# Mutations in a Minibinder Against a Phage Associated Protein from *Neisseria weaveri*

Our target was a phage associated protein from *Neisseria weaveri*, possibly a single domain of it.

Target sequence: MGFFDEATEYLKQMFDSANNTDDPGYLKPLAYMGMIYGLVDDAGYVIERLKRMESLEPNYQDDLERIYLLLKDTEVSQSAMVQAILAAKKLLAEKGLQIPTYSFGYSVEYDIFIELKMLCFETDVERLAEADESLSRLLVDMEESVDKNLINFNISCRPYNPSYGIGS

Starting binder sequence: MSEKIEEAVEIARELAGKGSPEEVADRLVAELKRRFPEDFDEETLKNIGYFVEAILKRKGLSADAFAYLLRNFLEHQDMLRNQ

In silico complex, binder last:
């Protein structure tokens, strides 16, 4: 479990070196990784670079850039995002849940809501629901103790279904 | 899909520390091309090599943290290729 902190710190350092390349094949994955680690300011800078280079595909650019701009509008700090995501990863790891991938969602109908879905291999609905409830309590606590702007952000545990990820 | 990514991570974990960052990246790319010739195109292999080299240039990273970072990178690369 200590490796989550180590990996996050290392990714931060990789952003410090990101100005050494203009290769979109490297920068695109880096921006994605930044977003799913909570490094939203660092990732946002890379997303803006990719936009200026006209290297973002329309759907890719729309998804990541839109999430970044919405997060920026909520004024949640990068430190709060990193702390929330790290805490969520540790909580799920303590429950023995493996997270093969991530997905962002958002709603702006009445207020800005951004959701990071941690997609898990677990098929037991009750285990997933218990984990999701634990994540909700964690985030409520962090809203009060870390950053009030986490009220606009949620982290959820959902089943990973590769059928939806494969074209039909 | 998950199987090729997990095998790639295990190969990288085994190669890490057995050469310079450039040598490890080159050997990983060669092994992935050999084992999975239809799963990684040349652009993806180039990006994997660059990313692995960049990760390994900084000292003090544990094998578990290295594997975790590389897994996330590979999953995103696979998503882009399958669009």
């Amino acid at each position: 479990m200590g490796f989550f902190d180590e990996a996050t710190e290392y990714l931060k350092q990789m952003f410090d070196s990101a100005n050494n390349t203009d290769d979109p094949g490297y920068l695109k994955p880096l921006a994605y990784m930044g977003m799913i680690y909570g490094l939203v300011d660092d990732a946002g800078y890379v997303i803006e670079r990719l936009k200026r280079m006209e290297s973002l595909e329309p759907n890719y650019q729309d998804d990541l850039e839109r999430i970044y701009l919405l997060l920026k509008d909520t004024e949640v700090s990068q430190s709060a995002m990193v702390q929330a995501i790290l805490a969520a990863k540790k909580l799920l790891a303590e429950k023995g849940l493996q997270i093969p991938t991530y997905s962002f969602g958002y709603s702006v109908e009445y207020d800005i809501f951004i959701e990071l879905k941690m997609l898990c291999f677990e098929t037991d609905v009750e285990r997933l629901a218990e984990a999701d409830e634990s994540l909700s309590r964690l985030l409520v606590d962090m809203e009060e103790s870390v950053d009030k702007n986490l009220i606009n952000f949620n982290i959820s545990c959902r089943p990973y279904n590769p059928s939806y990820g494969i074209g039909s | 899909m998950s199987e090729k990514i997990e095998e790639a991570v295990e190969i990288a974990r085994e190669l890490a520390g057995k050469g310079s960052p450039e040598e490890v990246a080159d050997r990983l790319v060669a092994e992935l091309k050999r084992r999975f010739p239809e799963d990684f195109d040349e652009e993806t292999l180039k990006n994997i090599g660059y990313f692995v080299e960049a990760i390994l240039k900084r000292k003090g990273l544990s094998a578990d943290a290295f594997a975790y970072l590389l897994r996330n990178f590979l999953e995103h690369q696979d998503m882009l290729r399958n669009q």

Every structure and every change in binding described here was computed, not measured in a laboratory.

## Lysine 46 to arginine, leucine 61 to phenylalanine

The first variant changed the binder's helix 3 with lysine 46 to arginine, and the loop before helix 4 with leucine 61 to phenylalanine. Predicted affinity stayed about level, so the starting design remained the best design so far.

Lys46 had formed a salt bridge with the target's Asp23, and Arg46 kept it, as its positive charge would allow. Leu61 had packed on the target's Glu6 and Tyr10. Phe61 lost that packing, but its backbone gained a hydrogen bond to Tyr10, as did that of Gly60. Backbone bonds from Ile55 and Arg58 to Tyr10, and from Ser62 to Glu6, disappeared. The gains and losses may roughly have cancelled.

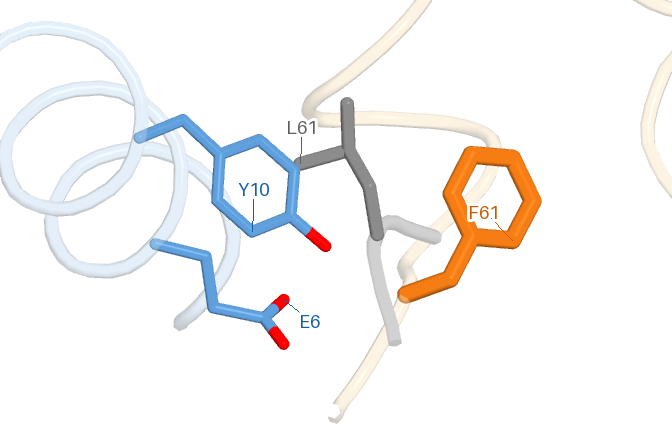
Close-up of leucine 61 to phenylalanine, old side chain gray and new one orange, with the target's Glu6 and Tyr10 in blue. These views use one predicted model apiece and draw its polar contacts as dashes; the text goes by what most predictions agree on, which may be fewer bonds.

## Tyrosine 50 to valine, phenylalanine 51 to leucine

Next came two neighbors on helix 3: tyrosine 50 to valine and phenylalanine 51 to leucine. This variant was inferior by the score, and neither mutation was kept.

Tyr50 had packed on the target's Thr21 and Tyr26, while Phe51 had covered Met14, Tyr26 and Met33. Val50 and Leu51 each touched only Tyr26. Elsewhere, Asn72 stopped packing on Met33, and the side chain of Gln77 lost its hydrogen bond to the backbone of Gly25. Two aromatic side chains had given way to smaller ones, and the likely cost was buried contact. The pair doesn't tell us which loss mattered more.

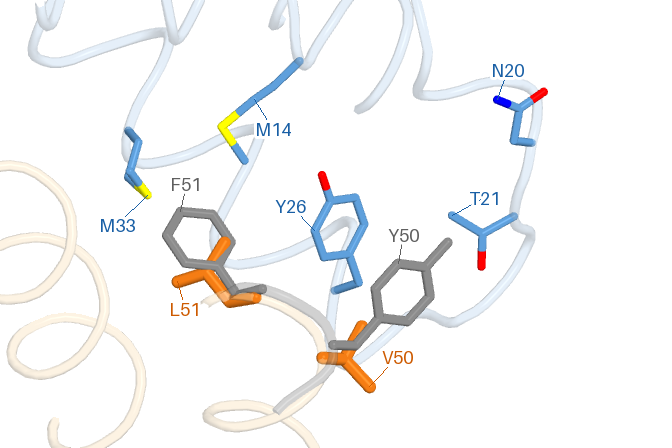
Close-up of tyrosine 50 to valine and phenylalanine 51 to leucine, with the target's Met14, Thr21, Tyr26 and Met33 among the residues drawn.

## Serine 62 to arginine, methionine 79 to aspartate

This variant combined serine 62 to arginine, in the loop, with methionine 79 to aspartate, on helix 4. Predicted affinity fell sharply, and the best design so far stood.

Ser62 had bonded to the target's Glu6 through both its backbone and its side chain. Met79 had only grazed Tyr32. With the mutations in place, the model could not settle on a reliable placement for the binder, so there are no new contacts to compare. Swapping a small side chain for a long one at position 62 may have disturbed a close fit, but the new charge at position 79 is an equally open suspect.

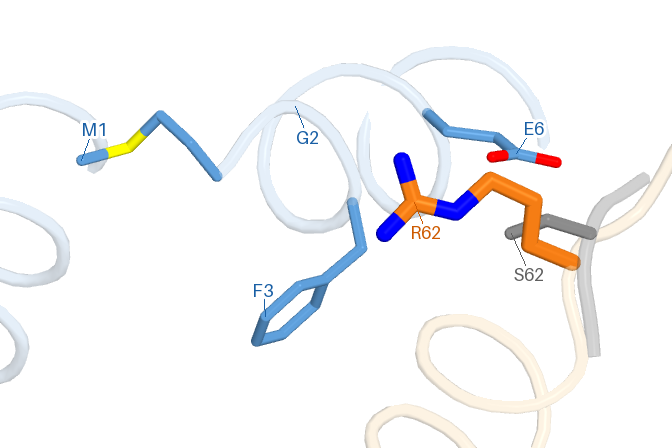
Close-up of serine 62 to arginine, with the target's Phe3 and Glu6 among the residues drawn.

## Arginine 58 to glutamate, tyrosine 68 to phenylalanine

Here the mutations were arginine 58 to glutamate, in the loop after helix 3, and tyrosine 68 to phenylalanine, on helix 4. The variant was far inferior by the score and was set aside.

Arg58 had packed on the target's Tyr10 and Gln13, with a backbone hydrogen bond to Tyr10. Tyr68 had packed on Phe3, Phe4, Tyr37 and Lys89, and had hydrogen bonds to Lys89 and Tyr102. Again the model gave no trustworthy docked arrangement. One mutation reversed a charge and the other removed a hydroxyl group; either could have contributed, and this variant can't separate them.

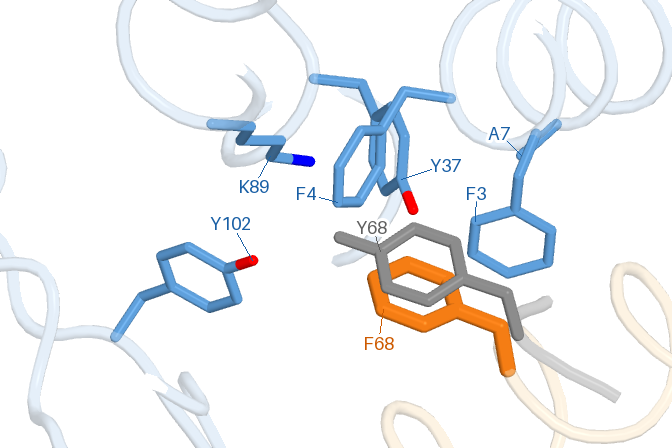
Close-up of tyrosine 68 to phenylalanine, with the target's Phe3, Phe4, Tyr37, Lys89 and Tyr102 among the residues drawn.

## Leucine 69 to isoleucine, phenylalanine 73 to asparagine

Two helix 4 residues changed next: leucine 69 to isoleucine and phenylalanine 73 to asparagine. Predicted affinity dropped a long way, leaving the best design so far untouched.

Leu69 had sat against the target's Ala7, Tyr10, Met33 and Tyr37, and Phe73 against Pro29 and Met33. The binder's position could no longer be predicted with confidence. Asparagine is polar and smaller than phenylalanine, so it probably suited this oily patch poorly. Isoleucine is a gentler change, though its share of the damage remains unknown.

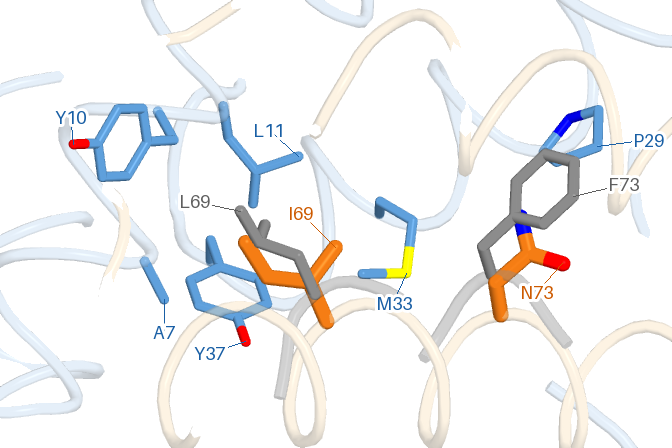
Close-up of leucine 69 to isoleucine and phenylalanine 73 to asparagine, with the target's Ala7, Pro29, Met33 and Tyr37 among the residues drawn.

## Alanine 16 to lysine, glutamine 77 to methionine

This variant carried alanine 16 to lysine, in a loop, and glutamine 77 to methionine, on helix 4. It was superior by the score, so Lys16 and Met77 both entered the best design so far.

Position 16 had no steady contact with the target before or after. Gln77 had packed on the target's Pro29 while its side chain bonded to the backbone of Gly25. Met77 kept the proline and gave up the bond, and Ile55 stopped packing on Tyr10. A plausible reading is that an oily side chain suited the surface of Pro29 well enough to repay the lost bond, but lysine 16 came along too and its effect wasn't isolated.

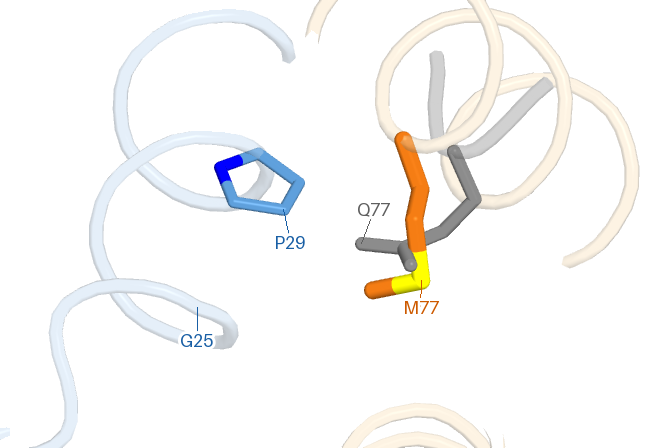
Close-up of glutamine 77 to methionine, with the target's Gly25 and Pro29 in blue.

## Threonine 44 to aspartate, tyrosine 50 to arginine

Both mutations fell on helix 3: threonine 44 to aspartate and tyrosine 50 to arginine. Predicted affinity rose, and the best design so far now gained Asp44 and Arg50.

Position 44 made no steady contact in either version. In the design being modified, Tyr50 packed on the target's Tyr26. Arg50 kept that contact, added Thr21, and formed a salt bridge with Asp23. The opposite charges offer a natural explanation, with the caution that two mutations arrived together.

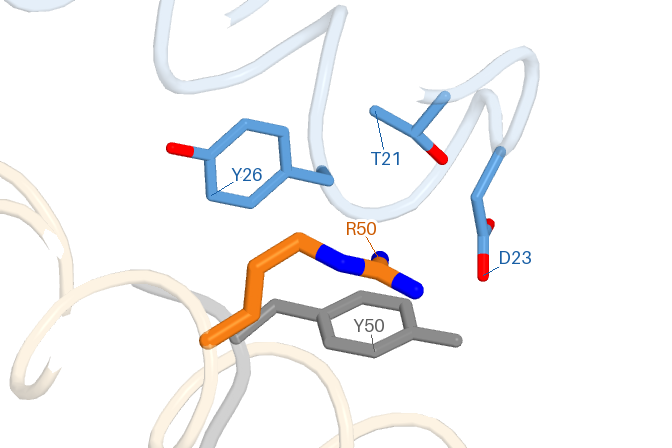
Close-up of tyrosine 50 to arginine, with the target's Thr21, Asp23 and Tyr26 in blue.

## Aspartate 64 to methionine, asparagine 72 to valine

On helix 4, aspartate 64 became methionine and asparagine 72 became valine. The result was far inferior by the score, and neither was carried forward.

Met64 still packed on the target's Phe3, just as Asp64 had. Asn72 had packed on Met33 and Tyr37 and hydrogen-bonded to Tyr37; Val72 held only Met33. Tyr68 also lost its bond to Lys89, Leu69 its packing on Tyr37, and His76 its contact with Ile36. Valine can't replace asparagine's side-chain hydrogen bond, which may be part of the story.

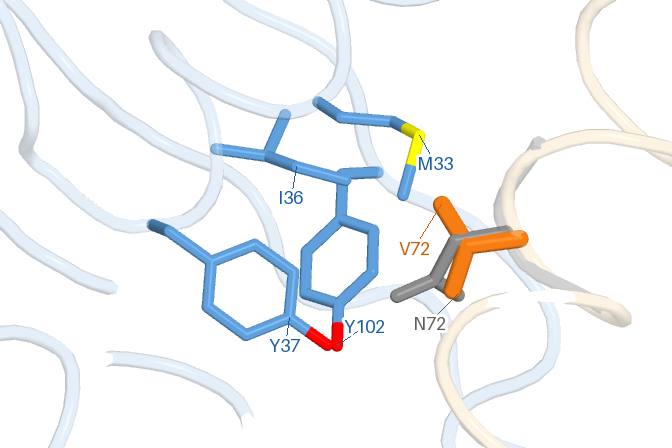
Close-up of asparagine 72 to valine, with the target's Met33 and Tyr37 among the residues drawn.

## Leucine 61 to alanine, phenylalanine 73 to histidine

The loop mutation leucine 61 to alanine was joined by phenylalanine 73 to histidine on helix 4. Predicted affinity fell steeply, and the best design so far was unchanged.

Leu61 had packed on the target's Glu6, and Phe73 on Tyr26, Pro29 and Met33. No dependable docked position emerged for the variant. Alanine offers less surface than leucine, and histidine is more polar than phenylalanine, so both changes probably weakened oily packing. Their separate costs are unknown.

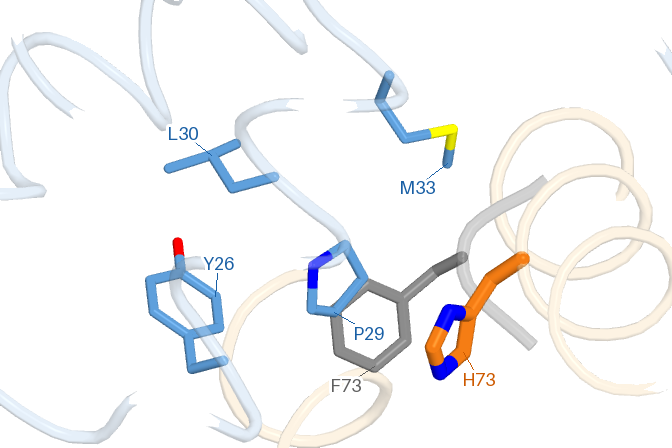
Close-up of phenylalanine 73 to histidine, with the target's Tyr26, Pro29 and Met33 among the residues drawn.

## Isoleucine 55 to valine, histidine 76 to threonine

Now isoleucine 55 on helix 3 became valine, and histidine 76 on helix 4 became threonine. This variant was superior by the score, so Val55 and Thr76 joined the best design so far.

Val55 packed on the target's Met14, as Ile55 had. His76 had touched Pro29, Tyr32 and Ile36, with a backbone hydrogen bond to Gln61; Thr76 retained only Pro29 and Tyr32. Meanwhile, the side chain of Asn47 regained a hydrogen bond to the backbone of Gly25. The contacts at the mutated positions shrank, if anything, so they don't really explain the gain.

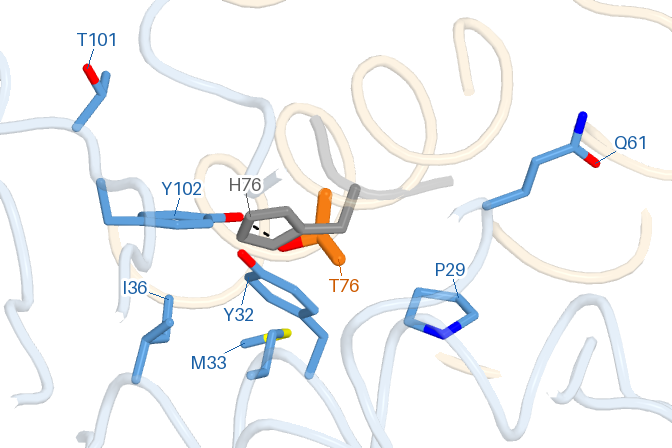
Close-up of histidine 76 to threonine, with the target's Pro29, Tyr32, Ile36 and Gln61 among the residues drawn.

## Alanine 65 to valine, leucine 69 to serine

Helix 4 then received alanine 65 to valine and leucine 69 to serine. Predicted affinity collapsed, and both mutations were dropped.

Ala65 had nestled against the target's Glu6 and Ala7, and Leu69 against Ala7 and Tyr37. In the variant, the whole binder moved: Val65 met Phe113 instead, while Ser69 made only faint contact with Phe113, Asn154 and Arg158. Trading leucine for small, polar serine likely weakened the original oily contact, though the bulkier valine may also have helped displace the binder.

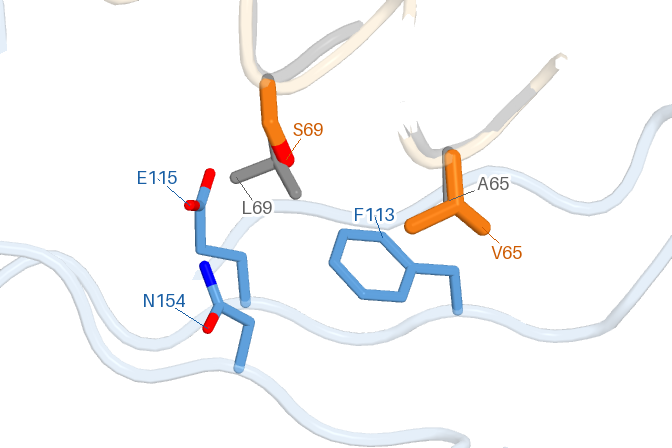
Close-up of alanine 65 to valine and leucine 69 to serine, with the old binder laid onto the new pose and the target's Phe113 and Asn154 among the residues drawn.

## Arginine 50 to serine, leucine 61 to tyrosine

This variant paired arginine 50 to serine, on helix 3, with leucine 61 to tyrosine, in the loop. It was inferior by the score, so Arg50 and Leu61 stayed.

Arg50 had packed on the target's Thr21 and Tyr26 and paired with Asp23. Ser50 kept only Tyr26. Tyr61 held the backbone hydrogen bond to Tyr10 and the packing there, but lost Glu6. New bonds from Arg58 to the backbone of Gln13, and from the backbone of Gly60 to Tyr10, did not rescue the prediction. Losing the charge pair with Asp23 is a likely contributor.

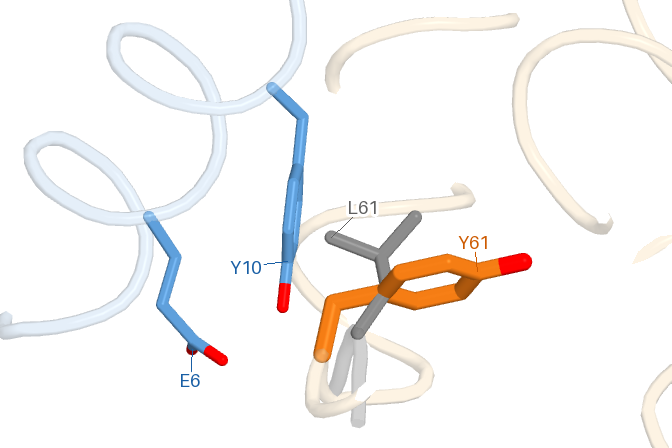
Close-up of leucine 61 to tyrosine, with the target's Glu6 and Tyr10 in blue.

## Arginine 71 to valine, methionine 79 to phenylalanine

Two more helix 4 mutations followed: arginine 71 to valine and methionine 79 to phenylalanine. Predicted affinity was essentially unchanged, and the best design so far kept its original residues.

Arg71 had merely brushed the target's Ile99, and Val71 made no steady contact. Met79 and Phe79 both packed on Tyr32. One oily side chain had replaced another at position 79, which fits the flat result.

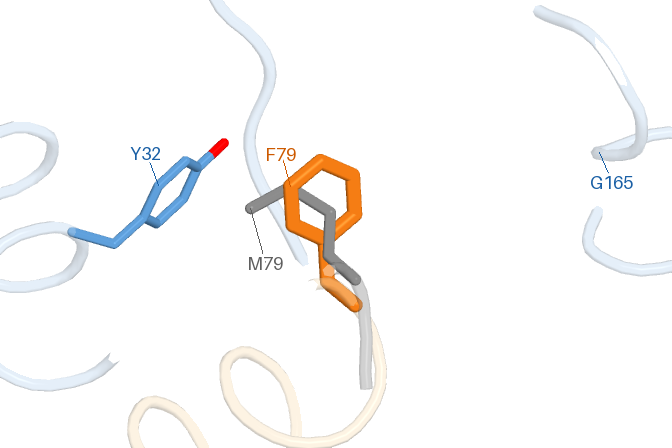
Close-up of methionine 79 to phenylalanine, with the target's Tyr32 among the residues drawn.

## Alanine 65 to lysine, tyrosine 68 to phenylalanine

Alanine 65 to lysine and tyrosine 68 to phenylalanine came together on helix 4. The variant was far inferior by the score and was not adopted.

Lys65 reached the target's Phe3, Glu6 and Tyr10 but left Ala7. Phe68 still packed on Phe3, Phe4 and Ala7, and added Gly2, yet lost Tyr37 and Lys89, including the hydrogen bond to Lys89. Leu69 gained Tyr10 and Thr76 gained Met33, while backbone bonds from Lys59 and Leu61 to Tyr10 vanished, along with Leu61's packing on Glu6. Phenylalanine lacks the hydroxyl needed for tyrosine's side-chain bond, a probable part of the loss; the larger, charged Lys65 may be another.

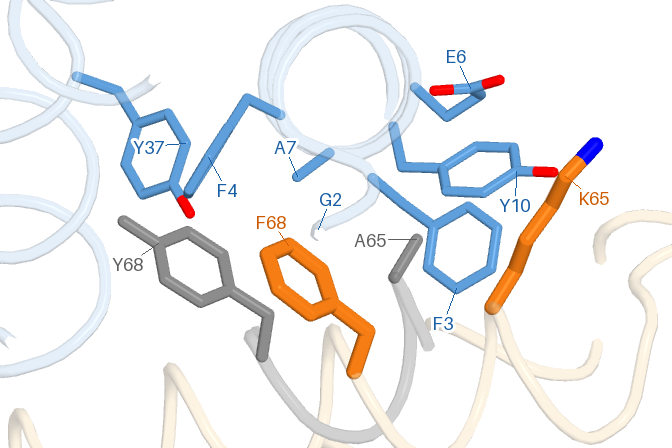
Close-up of alanine 65 to lysine and tyrosine 68 to phenylalanine, with the target's Phe3, Glu6, Ala7 and Tyr37 among the residues drawn.

## Asparagine 47 to proline, phenylalanine 51 to tyrosine

Back on helix 3, asparagine 47 became proline and phenylalanine 51 became tyrosine. Predicted affinity held roughly steady, so the best design so far did not change.

Pro47 still packed on the target's Gly25 and Tyr26, but the side-chain bond to Gly25's backbone was gone. Tyr51 kept Met14 and Tyr26 and lost Met33. Nearby, Lys46 lost its salt bridge with Asp23, while Glu43 no longer sat close to that like-charged residue. Tyrosine preserved an aromatic ring at position 51, which may have helped limit the damage.

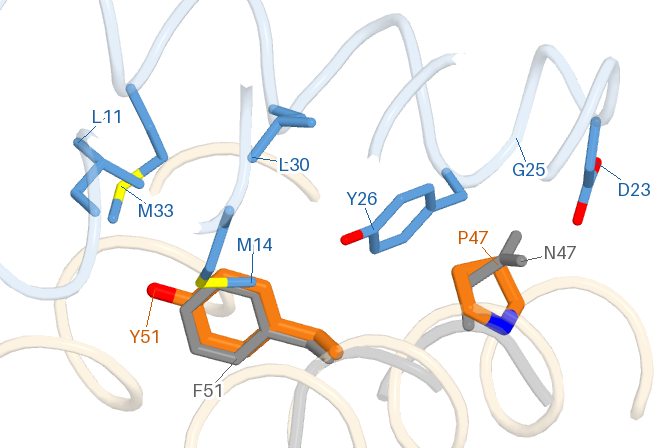
Close-up of asparagine 47 to proline and phenylalanine 51 to tyrosine, with the target's Met14, Gly25, Tyr26 and Met33 among the residues drawn.

## Aspartate 64 to glutamate, alanine 65 to glycine

At the start of helix 4, aspartate 64 became glutamate and alanine 65 became glycine. The variant was neither superior nor inferior by the score to any clear degree, and the best design so far remained in place.

Glu64 packed on the target's Phe3 as Asp64 had, with the same charge. Gly65 made only light contact with Phe3, Glu6 and Ala7, and Arg58 lost a hydrogen bond to Gln13. Alanine's side chain is already tiny, so trimming it may have cost little.

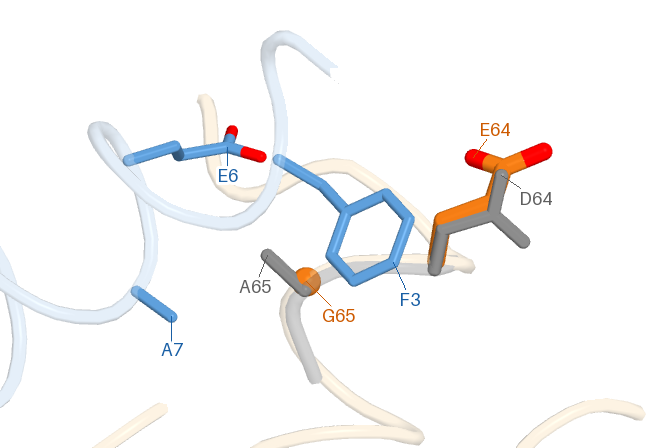
Close-up of aspartate 64 to glutamate and alanine 65 to glycine, with the target's Phe3, Glu6 and Ala7 in blue.

## Glutamate 43 to glutamine, phenylalanine 73 to leucine

The last variant joined glutamate 43 to glutamine, on helix 3, with phenylalanine 73 to leucine, on helix 4. Predicted affinity fell, and neither mutation was kept.

Glu43 had placed its negative charge near the target's Asp23. Gln43 instead formed a hydrogen bond with Asp23 and packed on Gly25, and Arg50 gained a bond to Thr21. But Leu73 kept only Met33, where Phe73 had also covered Tyr26 and Pro29. Phe51 lost Tyr26 and Asn72 lost Met33 as well. The lost aromatic packing probably outweighed the local improvement around Asp23.

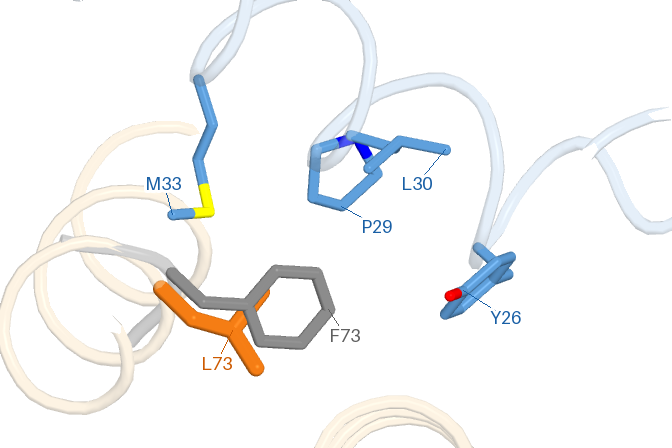
Close-up of phenylalanine 73 to leucine, with the target's Tyr26, Pro29 and Met33 among the residues drawn.

## The final design

The overall best was the variant that introduced Val55 and Thr76, on top of Lys16, Met77, Asp44 and Arg50. By the score it was far superior to the starting design, and its computed interface was confident.

Final binder sequence: MSEKIEEAVEIARELKGKGSPEEVADRLVAELKRRFPEDFDEEDLKNIGRFVEAVLKRKGLSADAFAYLLRNFLETMDMLRNQ

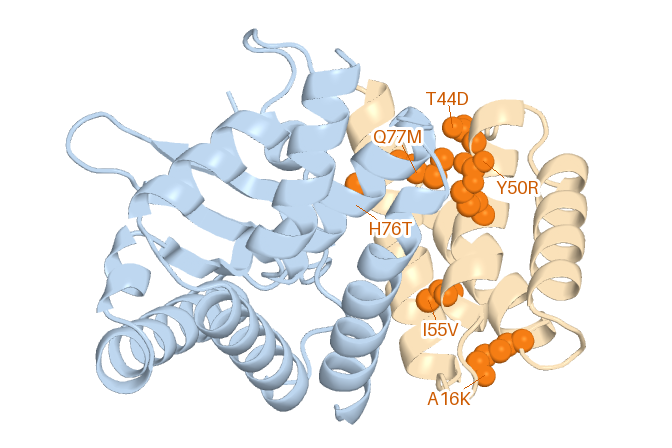
The whole final complex, with the target in pale blue, the binder in pale orange and the side chains that differ from the start as orange spheres.

## What this target wants from a binder

The predictions favored a broad oily face on helices 3 and 4. At position 73, phenylalanine covered the target's Tyr26, Pro29 and Met33; asparagine, histidine and leucine all appeared in losing pairs. Leucine at 69 met Ala7 and Tyr37, and both isoleucine and serine there came with large losses. Position 51 seemed to want an aromatic ring: tyrosine was tolerated, while leucine was part of an inferior pair. Methionine at 77 suited Pro29, and position 79 accepted methionine or phenylalanine beside Tyr32.

Polar groups mattered where they had a partner. Tyr68 combined ring packing with a bond to Lys89, and both variants with phenylalanine there fell far. Asn72 bonded to Tyr37, and its one replacement, valine, fared badly. Near Asp23, positive charge was favored: arginine at 50 came with a gain, and serine in its place with a loss, while lysine or arginine served at 46.

Around Glu6 and Ala7, the predictions favored a small residue at 65, alanine or glycine, and leucine at 61, although phenylalanine there held level. Serine at 62 also appeared worth keeping.

What to avoid, then, is polar substitution in the oily face, bulk at 65, and loss of the partnered groups at 68 and 72. Most of these mutations were tested in pairs, so each lesson about a single position remains provisional.